Designing a nanobody against a bacterial cytoplasmic protein

The target is a bacterial cytoplasmic protein, or possibly one domain of it: MFVNWALAQVTASEDPLIIEPTHYKVRFENDRVRVLEGFDAPGEKIAMHGHPDTLMVVLSPFKRKLTLGNGRIIETESKPGDVRWMPKQSHAGENIGDTETRALFIEFKQPAR

The starting nanobody, numbered sequentially rather than by an antibody scheme: EVQLLESGGGEVQPGGSLRLSCAASGFTFSNVYVSWYRQAPGKQREWVSTIINKSEIVYAESVKGRFTISRDNAKNTLYLQMSSLRAEDTAVYYCAKLDYYGQSRRDNFVSWGQGTLVTVKP

Structure prediction before any mutation:
């Protein structure tokens, strides 16, 4: 199955799988959703990338510094089992904790027109 | 066995041009997305460009207008034409494939080449 970027929720130039292919892998994909697993070690950085509307499920304890598209910086801390709605957004990230980041990103696709 | 072999790197003056090639084997080249990445000394690897199909080509903002990605499916070769080169373009350039076929097969979907060094003289 070829990915049709007209159906994707972000452009290829924003896609974390394209931009950071060693920190994301596809766990599942159909015409409605794509599920990425995202991961990085303490001190690793993830370049600016986009997310569509996404349900994030946390798989490990971690602490992250996020740099938003407008340059604003926020810090978050997450515990396994946390679930968050992430509206469409762009950010860069850094693992500032002492444990590996592991999370699922359930990305919602727009219906074909 | 999947193999990606980059070539075409070298030293060049600022404003100069180089063409990088990536010879691919061990997979069906026309069915995968192919990309260029680069890694400067002391920095993390960064995305440069991806060719998805003949009508969808994307570039990192830092290279847009200066670099052109292309592929020759008959020769199983990916290219990167670089022009107007700057000191900040100095890096090892890597060819990579991302295989969406079998993405639910539980393994990593990225294969890397060995890299080719591009040095833009100060």
């Amino acid at each position: 199955m070829f990915v049709n970027w007209a159906l994707a929720q972000v452009t290829a130039s924003e896609d974390p799988l394209i931009i950071e292919p060693t920190h994301y892998k596809v766990r599942f994909e159909n015409d409605r959703v794509r599920v990425l697993e995202g991961f990085d070690a303490p001190g690793e950085k993830i370049a600016m990338h986009g997310h569509p509307d996404t349900l994030m499920v946390v798989l490990s304890p971690f602490k992250r510094k996020l740099t938003l598209g407008n340059g604003r910086i926020i810090e978050t801390e997450s515990k396994p089992g946390d679930v968050r709605w992430m509206p469409k957004q762009s950010h860069a990230g850094e693992n500032i904790g002492d444990t590996e980041t592991r999370a699922l990103f359930i990305e919602f696709k727009q219906p074909a027109r | 066995e999947v193999q990606l072999l980059e070539s075409g790197g070298g030293e060049v003056q600022p404003g100069g041009s180089l063409r990088l090639s990536c010879a691919a084997s061990g997979f069906t080249f026309s069915n995968v997305y192919v990309s260029w990445y680069r890694q400067a000394p002391g920095k993390q690897r960064e995305w440069v460009s991806t060719i998805i199909n003949k009508s969808e080509i994307v570039y990192a903002e830092s290279v847009k207008g200066r670099f052109t990605i292309s592929r020759d499916n008959a020769k199983n070769t990916l290219y990167l034409q670089m022009s107007s080169l700057r000191a900040e373009d100095t890096a090892v350039y890597y060819c990579a494939k991302l295989d969406y076929y079998g993405q639910s097969r539980r393994d990593n979907f990225v294969s890397w080449g060995q890299g080719t060094l591009v040095t833009v003289k100060p």

Every structure and outcome here is a computed prediction, not a laboratory measurement.

Problem 1. What does Y33F/Y59N in the binder do to the predicted strength of the complex?

Solution. Nothing notable, so the starting design remains the parent, the best design so far on which each trial builds. In CDR1, F33 rests against target V3 just as Y33 does, suggesting that this contact needs no hydroxyl. Position 59 in CDR2 has no consistent target contact with either side chain.

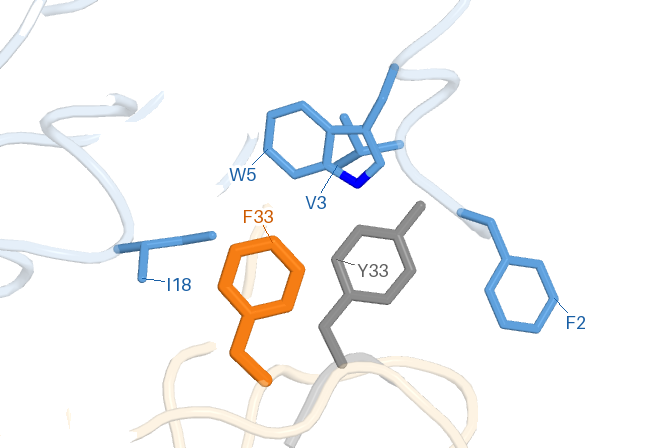
Y33F near target F2, V3, W5 and I18, with the old side chain gray, the new one orange and target residues blue. The close-ups each come from a single predicted structure, whose polar contacts are dashed; only those that persist from model to model count as bonds in the text.

Problem 2. Is the binder predicted to bind the target better with I52V/Y100E/Y101R?

Solution. No, worse. In the parent, I52 of CDR2 meets target W5. In CDR3, Y100 lies against target V3, L17 and V26 and hydrogen-bonds to target R34, while Y101 covers target M1 and F2. The variant cannot be placed reliably. Putting charges against this largely nonpolar surface is a plausible cause, though shortening I52 may also contribute.

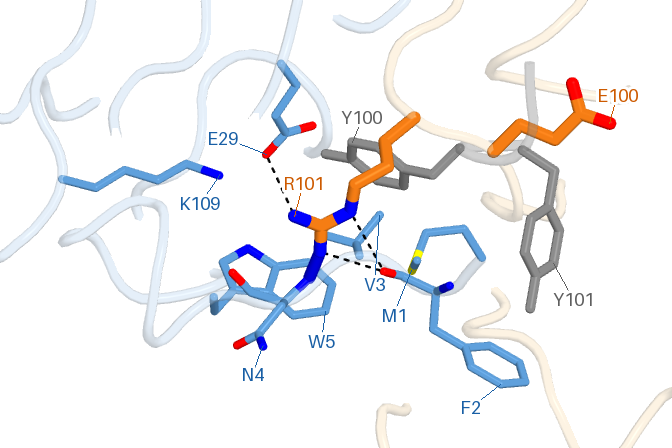
Y100E/Y101R, with target residues including M1, F2, V3 and E29.

Problem 3. Does Y33M/E56S leave predicted binding better or worse than the parent's?

Solution. Far worse. The parent's Y33 touches target V3, and its E56, in CDR2, only grazes target W5. The variant gives up an aromatic ring and a negative charge together, and without a dependable model of its complex, the contacts cannot say which loss matters.

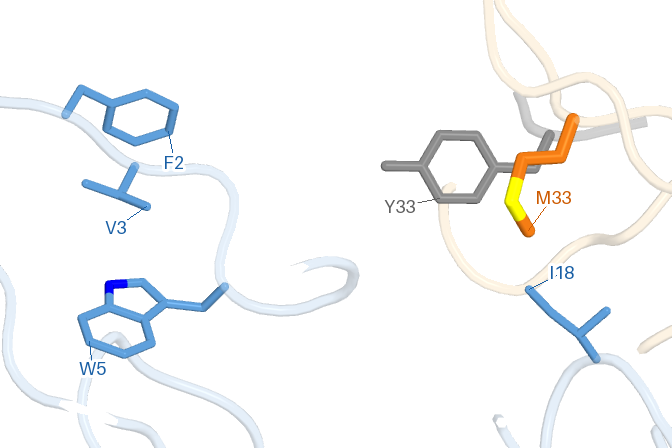
Y33M beside target F2, V3, W5 and I18.

Problem 4. What does E56I/L98M do to the modelled strength of the complex?

Solution. It weakens it greatly, leaving no trustworthy binding arrangement. L98 in CDR3 sits against target L17 in the parent, and methionine preserves its nonpolar character. Replacing E56 is the sharper chemical change and is shared with the previous trial, which casts suspicion on it despite its faint contact with target W5.

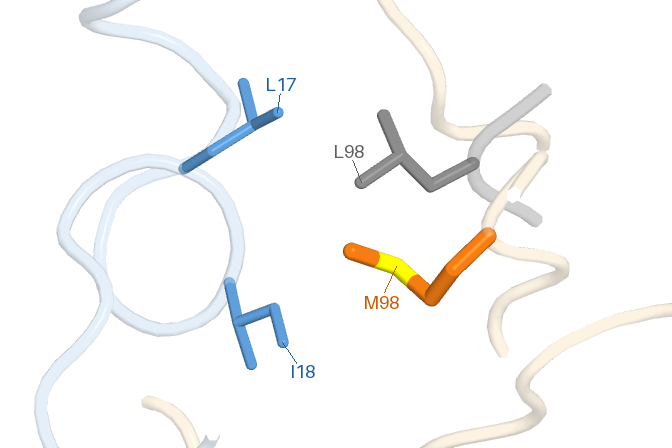
L98M beside target L17 and I18.

Problem 5. Is the binder expected to bind better with E56K/F109S?

Solution. No, far worse, and its placement is uncertain. Serine removes the CDR3 ring that lies against target K25 and V26, while lysine reverses the charge at binder position 56. Either could hurt. Serine, isoleucine and lysine at 56 have each accompanied a large loss, but always alongside another substitution.

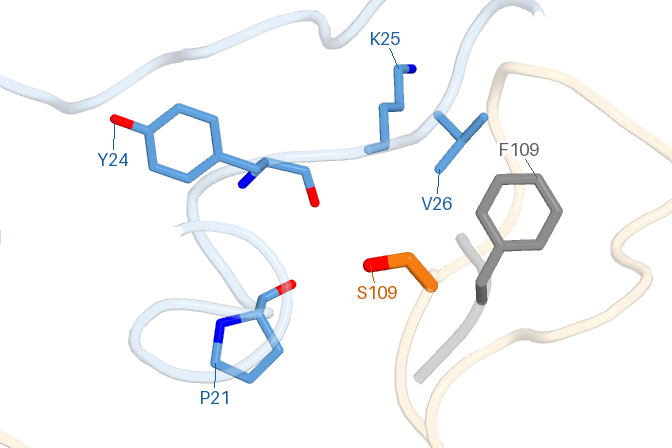
F109S overlaid on the parent's pose, near target P21, Y24, K25 and V26.

Problem 6. Is computed binding better or worse than the parent's with I52Y/Q103K/V110F?

Solution. Far worse. In the parent, I52 contacts target W5, and the CDR3 residues Q103 and V110 contact target V26 and P21, respectively. Large rings may crowd places that suit smaller branched side chains, and lysine brings a charge near a nonpolar residue. No reliable structure of the variant is available to separate these possibilities.

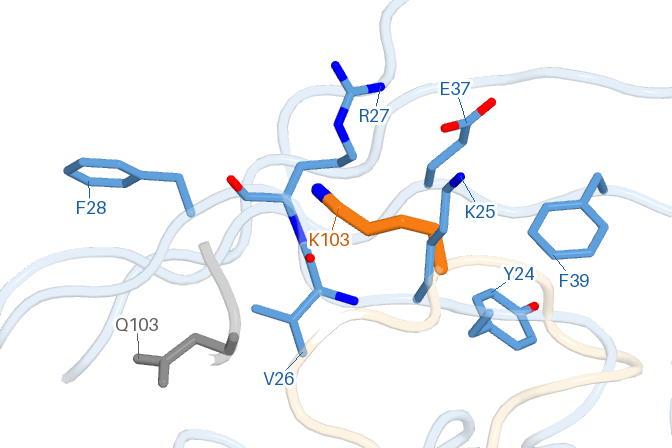
Q103K overlaid on the parent's pose, with target residues including K25, V26 and R27.

Problem 7. How does G102P/R106Y/D107Y affect the predicted strength of the complex?

Solution. It strengthens it, and this variant becomes the parent. In CDR3, Y107 settles against target V26, whereas D107 had no lasting contact. Y106 brushes target V26 and R27, replacing an arginine that grazed the similarly charged target K25. P102 has no regular partner but may stiffen the loop.

The binder's unchanged N108 now touches target V26 and hydrogen-bonds to the backbone of target Y24 and V26, although Y100 loses its bond to target R34. Together, the substitutions seem to seat CDR3 better along this target strand.

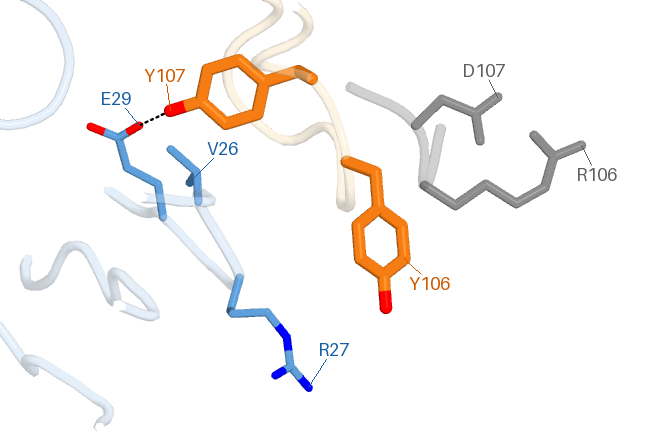
R106Y/D107Y near target V26, R27 and E29, with the earlier binder overlaid on the variant's pose.

Problem 8. Does the binder bind better with S104D, according to the prediction?

Solution. No, about the same, and the parent keeps S104. Neither side chain at this CDR3 position holds a contact with the target, which probably explains why the added charge is tolerated. Elsewhere, binder Y33 picks up a contact with target I18 without evident benefit.

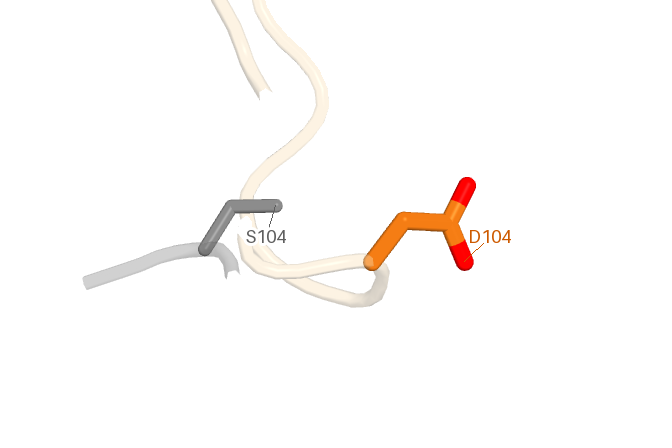
S104D in an overlay of the two binders, with no target residue near enough to draw.

Problem 9. What does V58E/R105L/Y107L do to the computed strength of the complex?

Solution. It weakens it greatly, and no convincing pose emerges. R105L removes a positive charge near target R27, which in principle should relieve repulsion. However, V58E puts a charge where CDR2 meets target A12 and S13, and Y107L removes the ring resting on target V26. Either might outweigh that relief, and R105L itself remains untested alone.

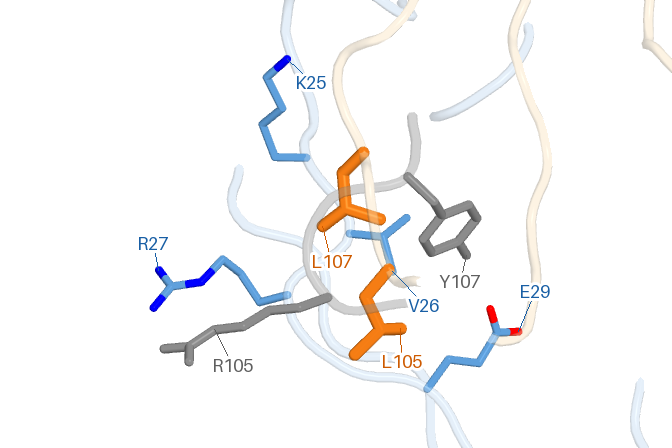
R105L/Y107L overlaid on the parent's pose, near target K25, V26, R27 and E29.

Problem 10. Does S55G leave modelled binding better or worse than the parent's?

Solution. Better, and G55 is carried forward. Neither serine nor glycine at this CDR2 position engages the target consistently. Elsewhere, binder Y33 gains contact with target I18, while binder N108 loses its packing against target V26. These shifts do not clearly explain the gain. Glycine allows backbone angles that are awkward for serine, so it may ease the CDR2 turn.

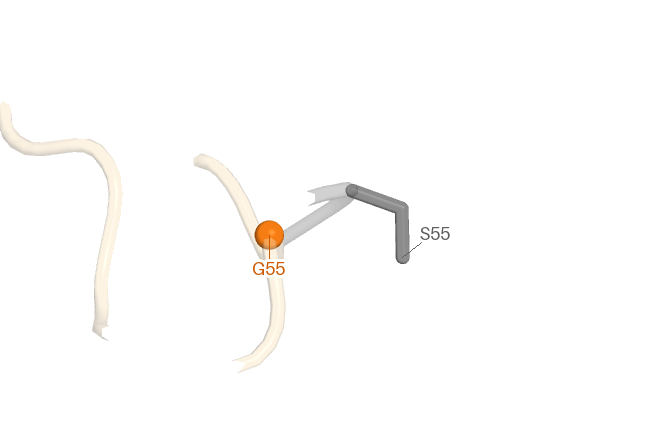
S55G, with no target residue close enough to show.

Problem 11. Is the binder predicted to hold the target better with V58N/Y59Q?

Solution. No, worse. N58 still lies against target A12 and S13, but Q59 loses the tyrosine's light touch on target S13. The binder shifts, and its framework R45 gains a hydrogen bond to target T22. Both polar replacements of V58 have come with losses, hinting that this helical patch prefers a nonpolar partner, although neither is tested alone.

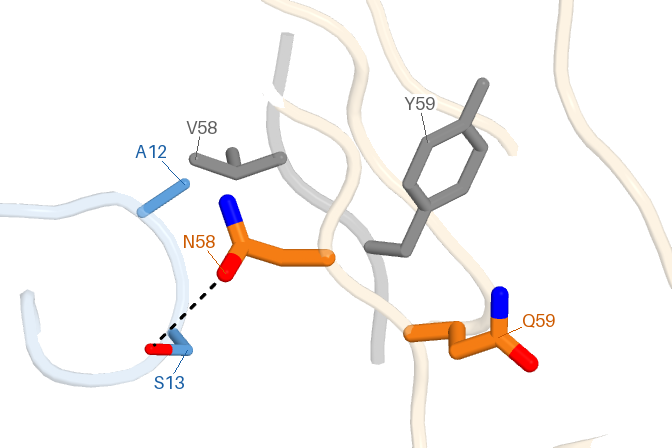
V58N/Y59Q beside target A12 and S13.

Problem 12. What does L98M/Y106W/V110I do to the expected strength of the complex?

Solution. Nothing notable, so the parent stands. M98 keeps the contact with target L17, and I110 keeps the one with target P21, as conservative nonpolar exchanges often do. W106 gives up a marginal contact with target V26, while binder N108 regains packing there. Tolerance of L98M here points further toward E56I as the trouble in trial 4, though the parent differs.

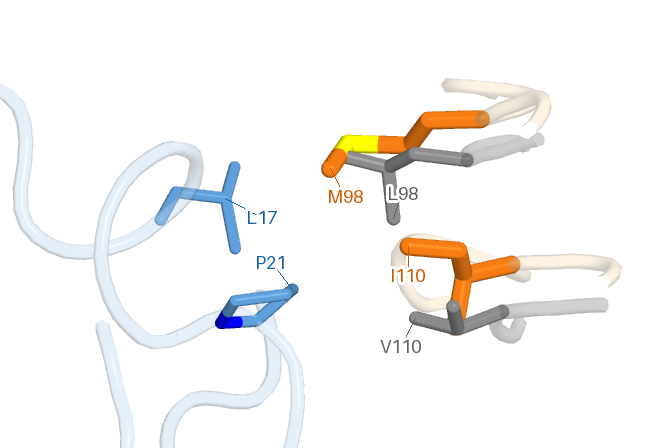
L98M/V110I beside target L17 and P21.

Problem 13. Compared with the parent, is predicted binding better or worse with Y33M/Y106H?

Solution. Better, and both substitutions join the parent. Where Y106 only skimmed target V26, H106 lies against target R27 and hydrogen-bonds to its backbone, a role suited to a compact ring with polar nitrogens. M33 keeps the contact with target I18 but drops the one with target W5.

Binder T50 now reaches target I18, and binder N53 meets target F2 and bonds to the backbone of target V3, while V58 loses target A12. Flexible methionine may let CDR2 settle differently, but the credit belongs to the pair. The result also makes E56S the likelier culprit in trial 3.

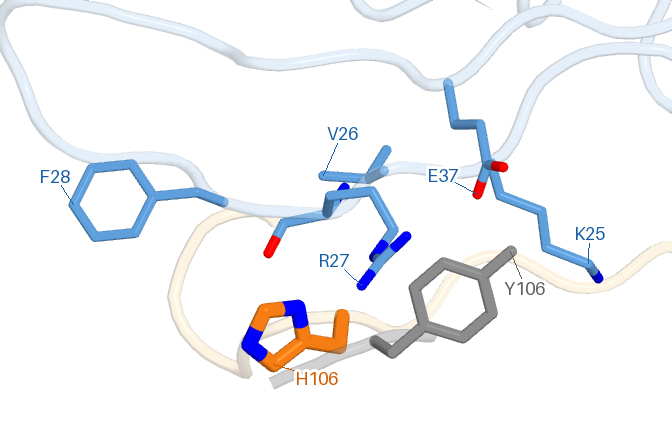
Y106H, with target residues including V26, R27 and F28.

Problem 14. Does N108I make the binder bind better in the prediction?

Solution. No, far worse. N108 hydrogen-bonds to the backbone of target Y24 and V26. Isoleucine has no amide, and although it makes nonpolar contact with target L17 and V26, those bonds vanish. The binder also loses N53's bond and Y100's packing to target V3, plus W112's contact with target T22. This lone substitution suggests that asparagine anchors the wider interface in a way nonpolar packing cannot replace.

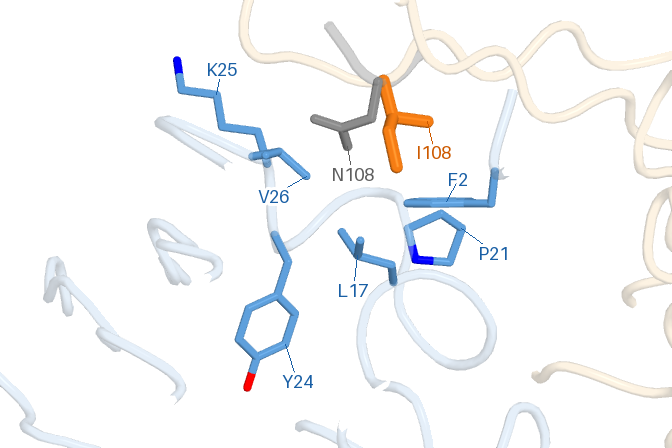
N108I, with target residues including L17, Y24, K25 and V26.

Problem 15. What does I52P/Y59R/Q103L do to the modelled strength of the complex?

Solution. It weakens it greatly. P52 barely reaches target W5, against which I52 fits closely. Position 59 still grazes target S13, and 103 has no stable contact before or after. Binder T50 loses target I18, and N53 and N108 lose their backbone bonds to target V3 and Y24, respectively. Distortion of CDR2 by proline is a reasonable explanation, although it is not isolated.

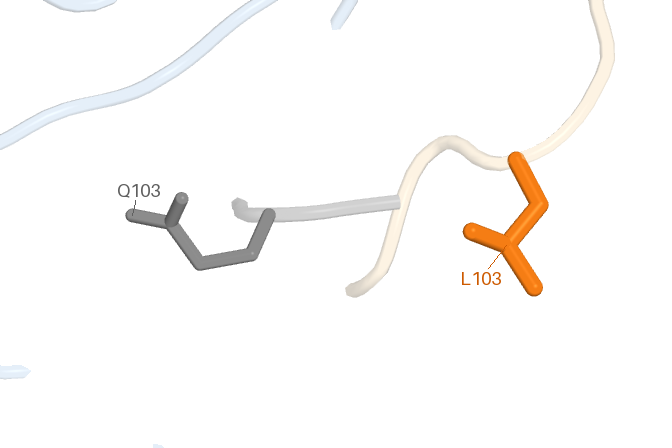
Q103L in an overlay of the two binders, with no target residue within drawing range.

Problem 16. Does M33Y/S104D/H106Y leave computed binding better or worse than the parent's?

Solution. Worse. Y33 still contacts target I18, but Y106 loses histidine's hold on target R27. Binder N53 also loses its packing against target F2 and its bond to target V3, though V58 regains target A12. Since S104D alone makes little difference in trial 8, undoing the M33 and H106 pair is the probable cause.

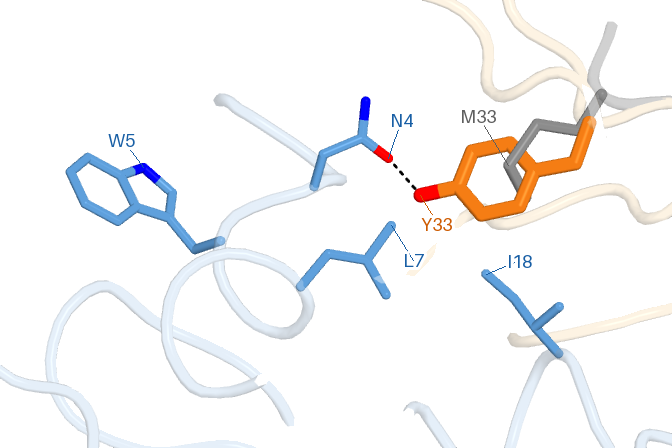
M33Y near target N4, W5, L7 and I18.

Problem 17. Is the binder expected to bind better with N53D/Q103G/H106D?

Solution. No, worse. D53 stays against target F2 but loses both packing and the backbone bond at target V3, perhaps because aspartate lacks asparagine's side-chain hydrogen-bond donor. D106 fails to engage target R27 despite their opposite charges. Position 103 remains without a regular partner, so the changes at 53 and 106 are the likelier causes.

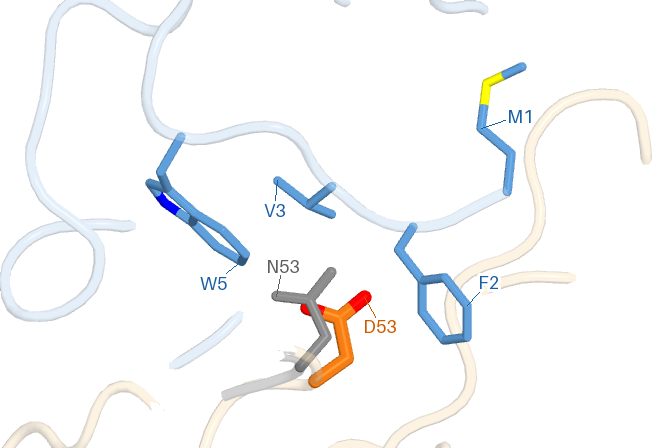
N53D beside target M1, F2, V3 and W5.

The best design overall comes from trial 13 and carries Y33M/S55G/G102P/R106H/D107Y relative to the start. It is predicted to bind far better than the starting nanobody, with moderate confidence in the modelled interface.

Its sequence is: EVQLLESGGGEVQPGGSLRLSCAASGFTFSNVMVSWYRQAPGKQREWVSTIINKGEIVYAESVKGRFTISRDNAKNTLYLQMSSLRAEDTAVYYCAKLDYYPQSRHYNFVSWGQGTLVTVKP

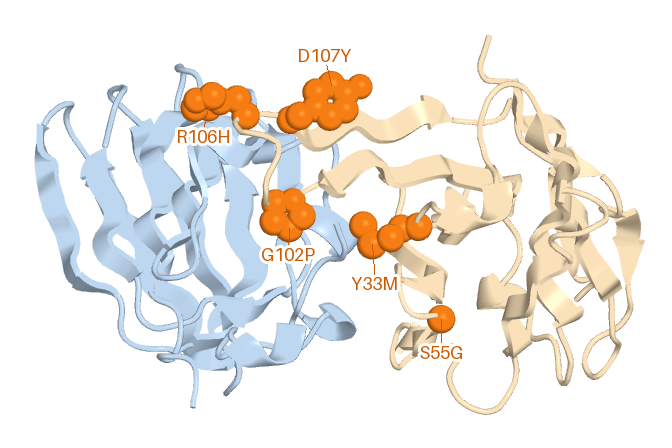
The whole final complex, with the target pale blue, the binder pale orange and side chains that differ from the start as orange spheres.

Against this target, the predictions favor a binder that combines hydrogen bonds to the target's backbone with nonpolar packing. The clearest requirement is asparagine at binder position 108, facing target Y24 and V26. N53 and H106 appear to play similar roles at target V3 and R27. Framework Y37 and Q44 bond to the backbone of target I18 and K45, while W47 covers target S13, I18 and I19 and W112 covers target P21 and T22. These framework positions are never varied.

For packing, the predictions favor modest branched side chains: I52 on target W5, V58 on target S13, and valine or isoleucine at 110 on target P21. Binder Y100 supplies both kinds of chemistry, lying against target V3, L17 and V26 and, in the final model, hydrogen-bonding to target E29 and R34. M33, on target I18, is favored together with H106, while P102 and Y107 arrive as part of a favorable group. G55 helps on its own, apparently indirectly.

The predictions argue against trading N108's amide for a hydrophobic side chain. Less directly, because the substitutions come in groups, they discourage acids at 53, 100 and 106, polar residues at 58, serine at 109, a bulky ring at 110, and replacing I52. They also favor keeping E56, since every variant lacking it fares far worse, for reasons its contacts do not reveal.